# Tuning a minibinder against an SCP2 sterol-binding domain

A surface that mixes lysine and arginine with nonpolar side chains poses an awkward chemical problem. Covering the nonpolar atoms releases water favorably, but charged groups that lose their water need new partners. The site here was such a surface, mostly helical, on an SCP2 sterol-binding domain-containing protein from Actinomycetes (the sequence may be just one domain). The binder was a 73-residue miniprotein.

All structures and binding effects were computed with a model, and none was measured.

Target: MTTKPAADEMFRFIGSTFEAARSDEAILAKMKGLQGTMKVITTDPDGVLIIDMATQEAREGSAEEEADATLRMSTTAANLFWQGELNLLASMTRGLVRVQGKKSLIVRVLPIATKLFPLYVQTVTDAGREDLLVEKPSPASA

Starting binder: SEENDEKIAEAEDRYLDTGKDPRAGYYVERALGAPDPAERRRWAEQGLDYFDSLPEERQDPNLLRLLALLIAQ

The predicted pose of the binder on its target:
């Protein structure tokens, strides 16, 4: 069973993921031109993250802040998403992720978000929190 | 790409079965018939703009997923 990240860990892991993305010329080029803000409200543990696509930054926010899209999900679901283990749109139809506001923003950023998944995994690994990652089959065993 | 094409076809079938918005259908058909990914994305993005303009009760999640698959090409 995977443990859960603390709320402050999620802020740090996702913030560091965007920091790494801004330092990678190829990834940064893919993020250029994006606009909009996303508010992610997580539960168990509770947290609020603001992601600004125009600045490519993620920070702690408040539930009352305005954003172009608001996403609601468990912290477990957020951790799975950022490692590429959760289909966000399917989760929306299943009620595991709820979105209010500009749903098109989610669709436009998803192809770029998938380029960030390896950076998130590396950030979690560098923090010594491999216990949060879904175990994958070894290439040698295949 | 074969997997993605199969997912697109499946999503299209589900969308068409649910009593569709003809304007949304137009954007989807133009994206599906587009000769290259940039044109496909352009039509799908117009579909997304239209999607956002609909009241929430008319925002079919199957349509949203189909548009997302078309843009991801």
């Amino acid at each position: 069973m995977t443990t859960k990240p603390a709320a402050d860990e999620m802020f740090r892991f996702i913030g560091s993921t965007f920091e790494a993305a801004r330092s990678d010329e190829a990834i940064l080029a893919k993020m250029k031109g994006l606009q909009g803000t996303m508010k992610v409200i997580t539960t168990d543990p509770d947290g609020v993250l603001i992601i600004d696509m125009a600045t490519q930054e993620a920070r702690e926010g408040s539930a009352e802040e305005e954003a172009d899209a608001t996403l609601r999900m468990s912290t477990t679901a957020a951790n799975l998403f950022w490692q590429g283990e959760l289909n966000l749109l399917a989760s929306m139809t299943r009620g595991l992720v709820r979105v209010q506001g500009k749903k098109s923003l989610i669709v436009r950023v998803l192809p770029i978000a998938t380029k960030l998944f390896p950076l998130y995994v590396q950030t979690v690994t560098d923090a010594g929190r491999e216990d949060l990652l879904v175990e994958k089959p070894s290439p040698a065993s295949a | 790409s074969e997997e993605n094409d199969e997912k697109i076809a499946e999503a299209e079938d589900r969308y068409l079965d649910t009593g569709k918005d003809p304007r949304a259908g137009y954007y989807v058909e133009r994206a599906l018939g587009a000769p290259d990914p940039a044109e496909r994305r352009r039509w799908a993005e117009q579909g997304l703009d239209y999607f956002d303009s609909l009241p929430e009760e008319r925002q079919d999640p199957n349509l949203l997923r189909l548009l997302a698959l078309l843009i991801a090409q």

Helices 3 and 4 of the binder and the loop between them faced the site. Each trial was built on, and compared with, the best design so far, called the template. Edits always refer to the binder.

## Trial 1: D49N/E56K

Asp49 in helix 3 formed a salt bridge with the target's Arg108, while Glu56 in the loop grazed the target's Lys103. Replacing them with asparagine and lysine was predicted to impair binding, and the template stayed.

The variant could not be placed reliably on the target. Removing two negative charges and adding a positive one probably suited this basic surface poorly.

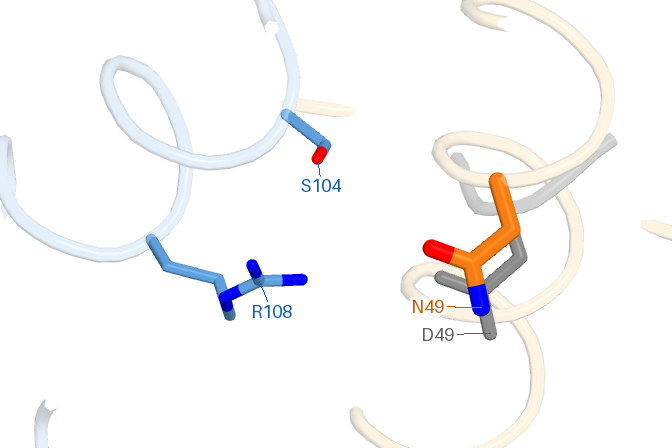
D49N beside the target's Ser104 and Arg108, with the old side chain gray, the new one orange and target residues blue. Here and below, any dashes link polar atoms that lie close in one sampled model; only those that persist from model to model count as bonds in the text.

## Trial 2: E45Q/A68L

Glu45 in helix 3 only brushed the target's Arg108, and Ala68 in helix 4 sat against the target's Val107. The calculation disfavored the pair, which was dropped.

The binding geometry became uncertain. Leucine may have been too large for the alanine's space, or the lost charge at 45 may have mattered.

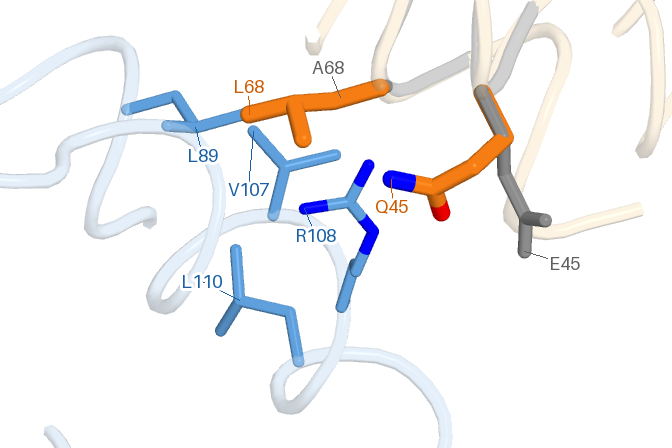
A68L and E45Q, laid onto the template's pose, with the target's Leu89, Val107, Arg108 and Leu110.

## Trial 3: D49N/E56R/L64S

Asp49 paired with the target's Arg108, Glu56 skimmed its Lys103, and Leu64 in helix 4 lay against its Lys103 and Val107. The modelled interface deteriorated sharply, leaving the template in place.

No dependable arrangement emerged. The charge changes resembled those of trial 1, and the small, polar serine presumably gave up hydrophobic contact as well.

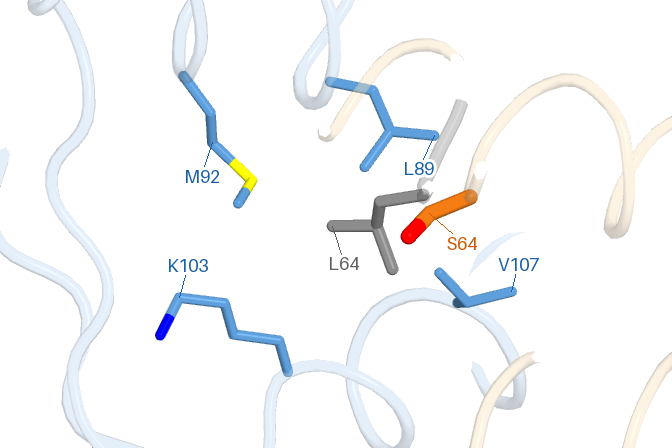
L64S, laid onto the template's pose, with the target's Leu89, Met92, Lys103 and Val107.

## Trial 4: E45A/L64I

Glu45, marginally in contact with the target's Arg108, became alanine, and Leu64, resting on the target's Lys103 and Val107, became isoleucine. This was computed to be highly unfavorable and was discarded.

The model found no convincing complex. Isoleucine is as hydrophobic as leucine but branches closer to the backbone, so shape may matter at 64, although the missing acid at 45 could share the blame.

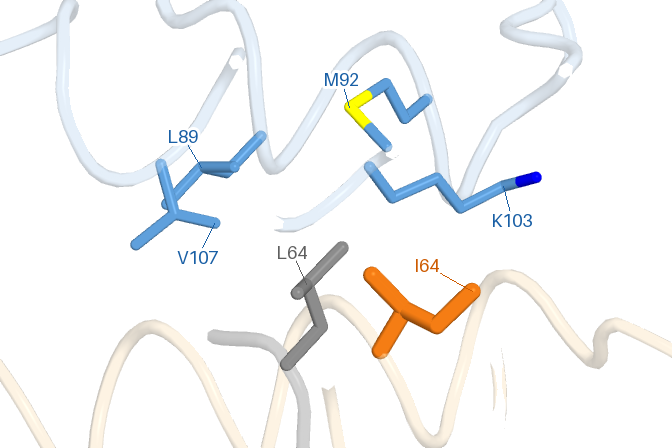
L64I with the target's Leu89, Met92, Lys103 and Val107.

## Trial 5: E56R/A68T

Glu56 lay at the edge of the target's Lys103, and Ala68 met the target's Val107. Arginine and threonine in their places were predicted to diminish binding greatly, so neither was kept.

With no trustworthy structure, the explanation was conjecture. Arginine could have repelled the lysine, while threonine brought a hydroxyl and a helix-unfriendly branch to a nonpolar contact.

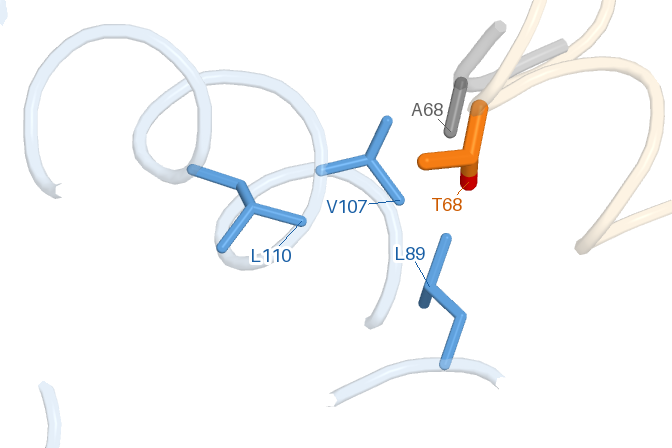
A68T with the target's Leu89, Val107 and Leu110.

## Trial 6: E12R/E45D

Glu12 in helix 1 had no lasting contact with the target, and Glu45 just reached the target's Arg108. The modelled interface improved, and this variant became the template.

The binder's Arg12 stayed out of the interface, but Asp45 made a salt bridge and a backbone hydrogen bond with Arg108. The shorter acid seemingly held its charge in a better position, making it the likelier contributor, though it was not tested alone.

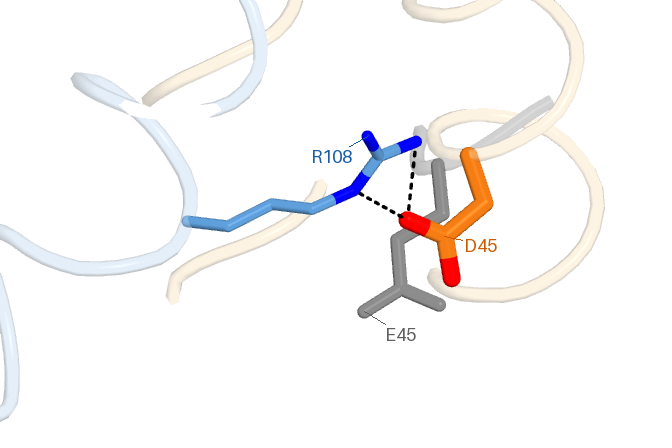
E45D with the target's Arg108.

## Trial 7: G25N/I71F

Gly25 in helix 2 made no steady contact with the target, and Ile71 in helix 4 touched the target's Val107 only lightly. The calculation favored these edits, and both were carried forward.

Asn25 remained uninvolved, whereas Phe71 spread over the target's Val107, Arg108 and Pro111. A broad ring can cover valine, proline and the flat face of an arginine, which plausibly explained the gain. An indirect effect of Asn25 could not be excluded.

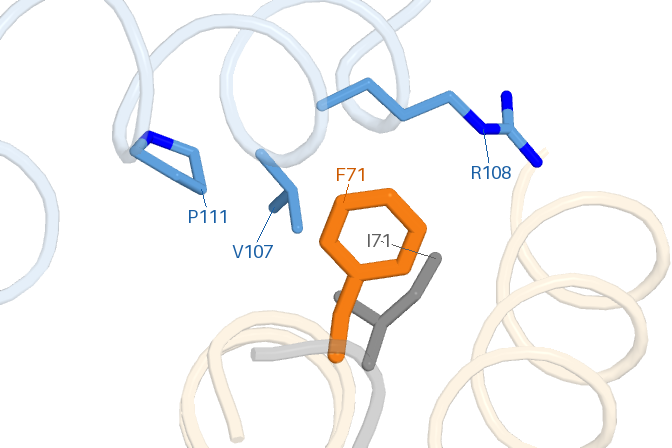
I71F with the target's Val107, Arg108 and Pro111.

## Trial 8: P22E/R65T

Pro22 in helix 2 was outside the interface, and Arg65 in helix 4 glanced off the target's Leu89. Predicted binding was essentially unchanged, so the template was retained.

Neither Glu22 nor Thr65 engaged the target consistently, suggesting that the faint contact with Leu89 had been worth little.

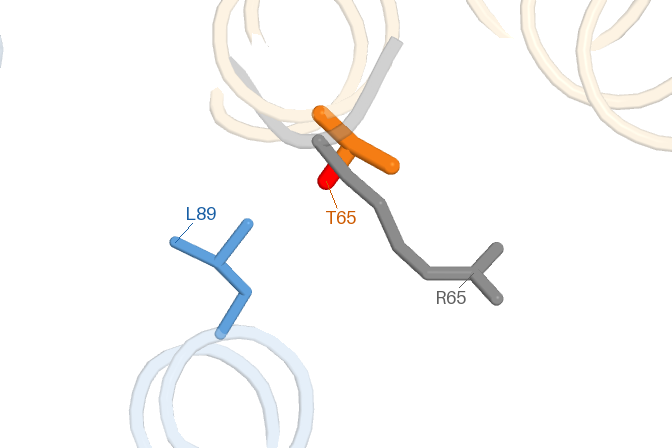
R65T with the target's Leu89.

## Trial 9: D49S/P61L

Asp49 was salt-bridged to the target's Arg108, while Pro61 in helix 4 made only slight contact with the target's Thr93 in this template. The modelled interface held about level, and the edits were not adopted.

Ser49 hydrogen-bonded to Arg108, and Leu61 settled against the target's Met92. Either both changes were minor or new hydrophobic contact offset a weaker polar one.

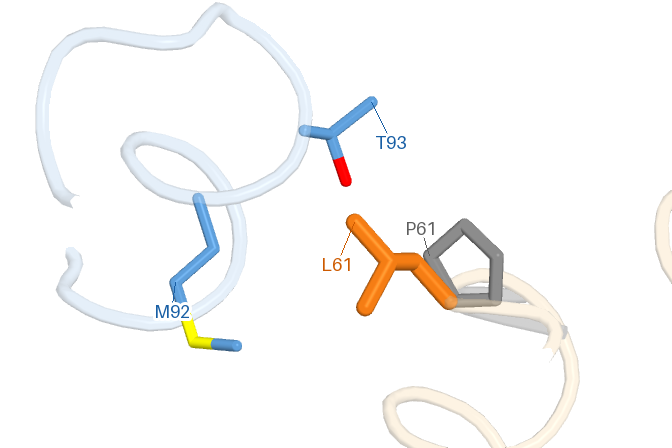
P61L with the target's Met92 and Thr93.

## Trial 10: D49Q/E56D/F71L

On the target, Asp49 paired with Arg108, Glu56 brushed Lys103, and Phe71 covered Val107, Arg108 and Pro111. The triple edit was predicted to impair binding severely and was set aside.

Gln49 let go of the target and Leu71 only skimmed Val107 and Arg108. The binder also lost Asp45's backbone hydrogen bond and Leu48's packing with that arginine. Asp56 gained a salt bridge to Lys103, and Gln59, Pro61 and Leu64 gained contact with Lys103, Thr93 and Leu89, respectively. These gains apparently could not repay the looser hold around Arg108.

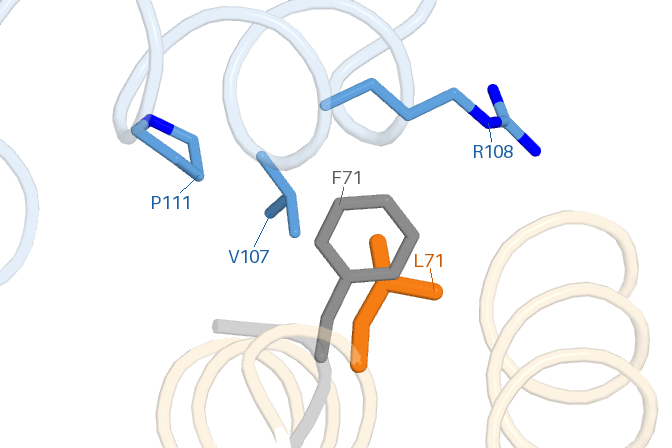
F71L with the target's Val107, Arg108 and Pro111.

## Trial 11: F51D/F71Q

Phe51 in helix 3 leaned on the target's Lys103, and Phe71 lay across its Val107, Arg108 and Pro111. Exchanging both rings for polar side chains was strongly disfavored by the calculation, and the template stood.

The complex no longer had a well-defined geometry. Much nonpolar surface had probably been lost, and putting an acid near the lysine did not rescue it.

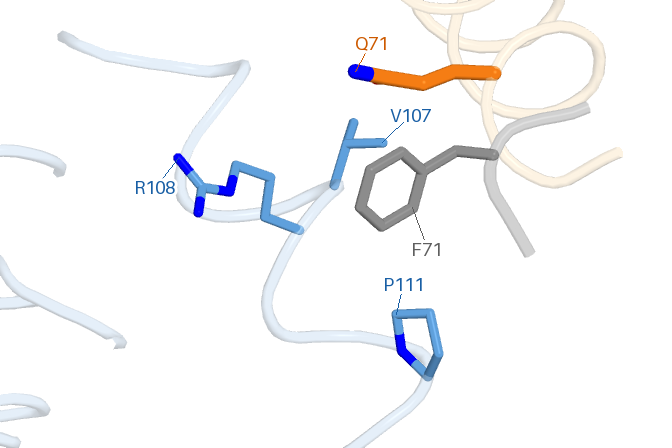
F71Q with the target's Val107, Arg108 and Pro111.

## Trial 12: L48G/E56L

Leu48 in helix 3 nestled against the target's Ser104, Val107 and Arg108, while Glu56 grazed Lys103. The computed effect was roughly neutral, and the template did not change.

Gly48 kept only faint contact with Ser104 and Arg108, and Leu56 hardly reached Lys103. The binder's Ala72 newly met the target's Pro111, perhaps compensating, but the contacts did not really explain why so central a leucine could be spared.

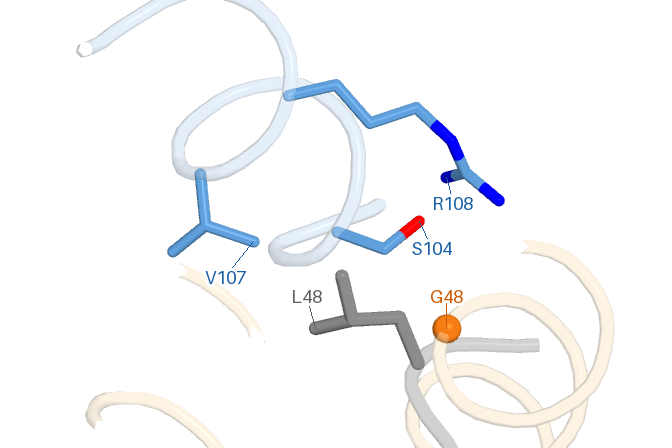
L48G with the target's Ser104, Val107 and Arg108.

## Trial 13: D45E/D49N

Both aspartates formed salt bridges with the target's Arg108, and Asp45 added a backbone hydrogen bond. The edits were computed to be unfavorable and went no further.

Glu45 kept its salt bridge but not the backbone bond, Asn49 offered only a hydrogen bond, and the binder's Leu48 lost its packing against Arg108. In line with trial 6, the longer acid seemed to position the arginine less well, though Asn49 may also have contributed.

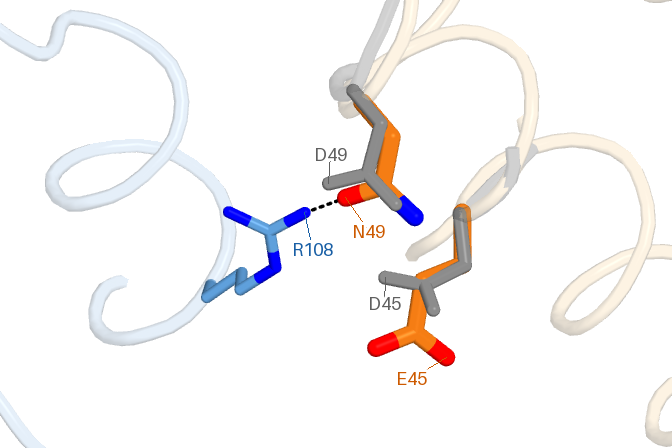
D45E and D49N with the target's Arg108.

## Trial 14: L48F/L64E

Both leucines contacted the target's Val107, with Leu48 also meeting Ser104 and Arg108, and Leu64 meeting Lys103. A large deterioration of the modelled interface followed, and the variant was rejected.

Its position on the target was unresolved. Phenylalanine may have crowded the target's helix, and glutamate would have been costly to bury beside a valine.

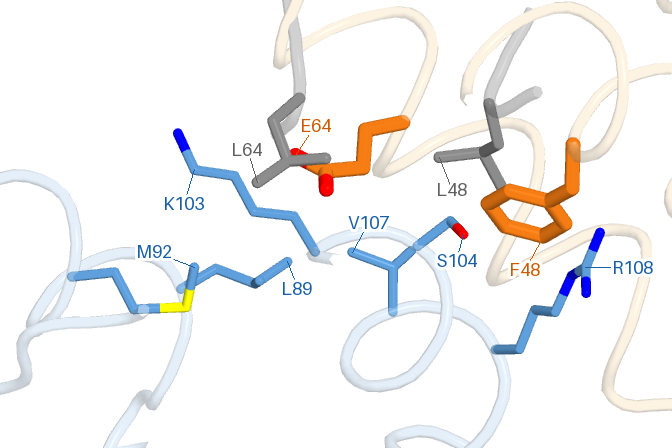
L48F and L64E with the target's Leu89, Met92, Lys103, Ser104, Val107 and Arg108.

## Trial 15: F51E/P61T

Phe51 rested on the target's Lys103, and Pro61 lightly touched its Thr93. This pair was predicted to diminish binding substantially, so the template remained.

Glu51 found no steady partner, and the binder's Leu48 slipped off Arg108. Thr61 did contact Thr93, and the binder's Arg65 gained the target's Leu89 and Ala90. Together with trial 11, this suggested that position 51 served to cover the lysine's hydrocarbon stem, a job acids do poorly.

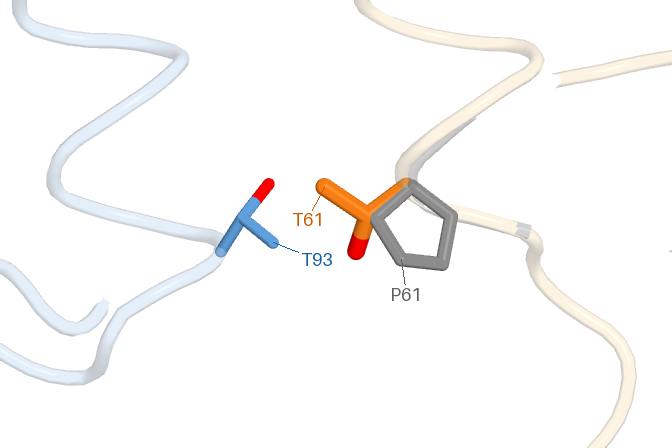
P61T with the target's Thr93.

## Trial 16: D45S/E56P/R65M

Asp45 held the target's Arg108 through a salt bridge and a backbone hydrogen bond, while Glu56 and Arg65 brushed the target's Lys103 and Leu89, respectively. The calculation showed no clear preference, and the template was kept.

Ser45 preserved the backbone bond and replaced the salt bridge with a hydrogen bond. Pro56 left the interface, and Met65 lay against the target's Leu89 and Ala90. A short polar residue may therefore suffice at 45, unless methionine masked a loss.

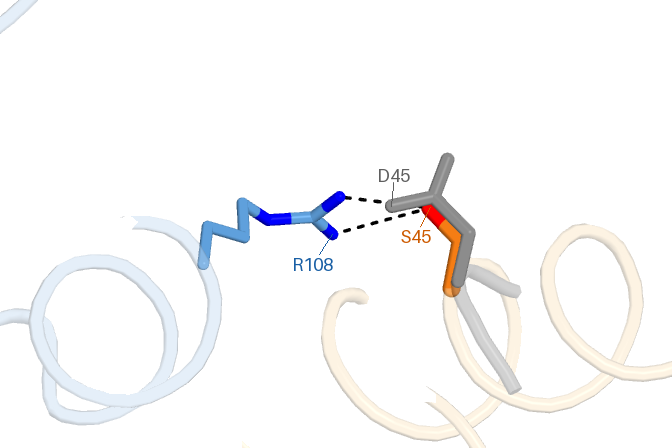
D45S with the target's Arg108.

## Trial 17: N4H/P22E/F51Y

Asn4 in helix 1 and Pro22 had no steady target contacts, while Phe51 sat on the target's Lys103. The combination was predicted to boost binding and became the new template.

His4 and Glu22 did not engage the target. Tyr51 kept a ring against Lys103, and the binder's Glu56 now formed a salt bridge with that lysine. Tyrosine's polar edge may have suited this charged neighborhood, but no hydrogen bond from it appeared and none of the edits was isolated.

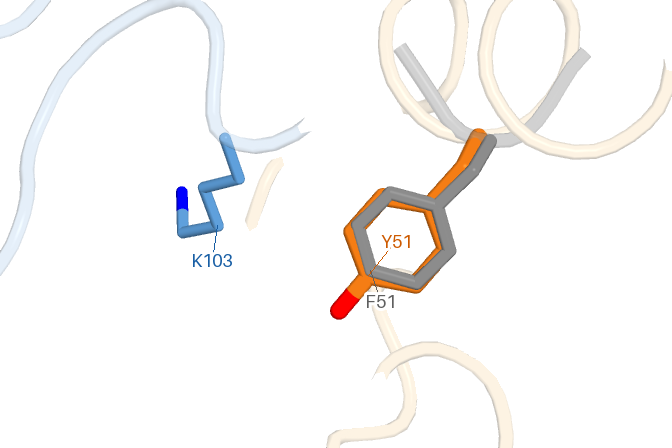
F51Y with the target's Lys103.

## Trial 18: L48M/E56F

Leu48 contacted the target's Ser104, Val107 and Arg108, and Glu56 had its salt bridge to Lys103. The modelled interface deteriorated, and neither edit was carried forward.

Met48 reached the same target residues as leucine, but Phe56 only grazed Lys103. The lost salt bridge was the more visible cause. That fitted trials 12 and 16, where Glu56 had been replaced without net cost while its contact was still marginal.

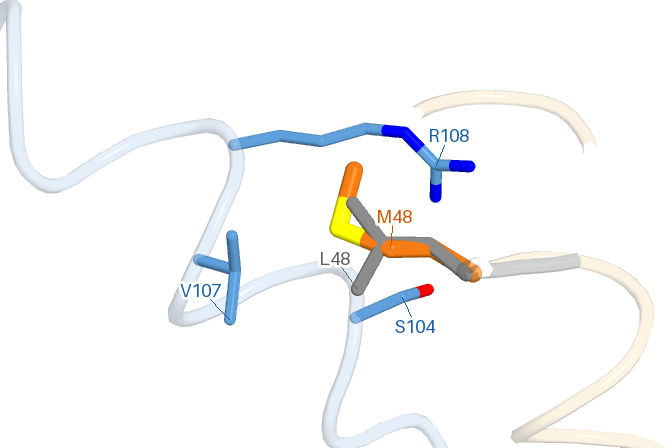
L48M with the target's Ser104, Val107 and Arg108.

## Trial 19: L48T/E56L/F71L

On the target, Leu48 met Ser104, Val107 and Arg108, Glu56 paired with Lys103, and Phe71 in this template covered Arg108 and Pro111. The calculation disfavored the variant by a wide margin, and the template stayed.

Thr48 retained Ser104 and Val107 and hydrogen-bonded to Arg108, but Leu56 could not form the salt bridge and Leu71 contacted only Val107. The binder's Ala72 picked up Pro111. Losing both the ring and the charge pair probably outweighed these new contacts.

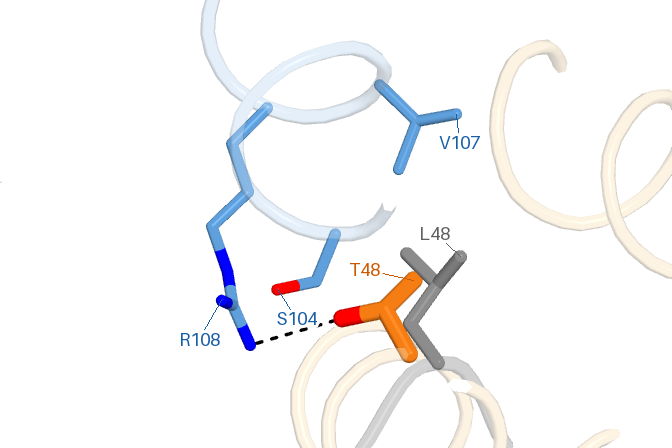
L48T with the target's Ser104, Val107 and Arg108.

## What this target wants from a binder

The best design came from trial 17 and combined N4H/E12R/P22E/G25N/E45D/F51Y/I71F. Its modelled interface was confidently placed and far better than that of the start.

Final binder: SEEHDEKIAEARDRYLDTGKDERANYYVERALGAPDPAERRRWADQGLDYYDSLPEERQDPNLLRLLALLFAQ

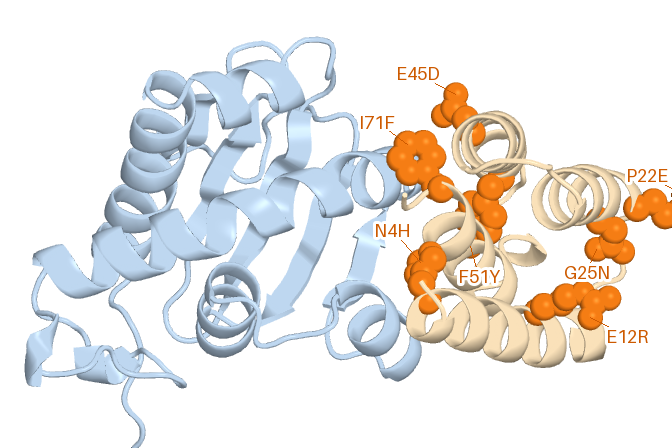
The final complex, with the target pale blue, the binder pale orange and side chains that differ from the start as orange spheres.

The predictions favored meeting the target's Arg108 and Lys103 with both polar partners and nonpolar cover. At Arg108, that meant the binder's Asp45 and Asp49, plus Phe71, whose ring also covered the target's Pro111. Serine was tolerated at 45 or 49 alongside other edits. At Lys103, it meant an aromatic ring at 51, a salt bridge from Glu56 and a hydrogen bond from Gln59. The binder's Asp52 hydrogen-bonded to the backbone of the target's Lys103 and Ser104 and to the serine's side chain, but neither it nor Gln59 was varied.

Around the target's Val107, the calculations favored keeping Leu64 and the small Ala68. Leu48 also lay there, though the glycine result left its importance uncertain. Added contact with the target's Leu89, Met92 or Thr93 brought no net predicted gain.

The changes to avoid, according to the predictions, were positive charge at 56, acids at 51, amides at 49, losing the ring at 71, larger residues at 68, and serine, isoleucine or glutamate at 64. Each came with other edits, so these patterns were inferences about individual positions.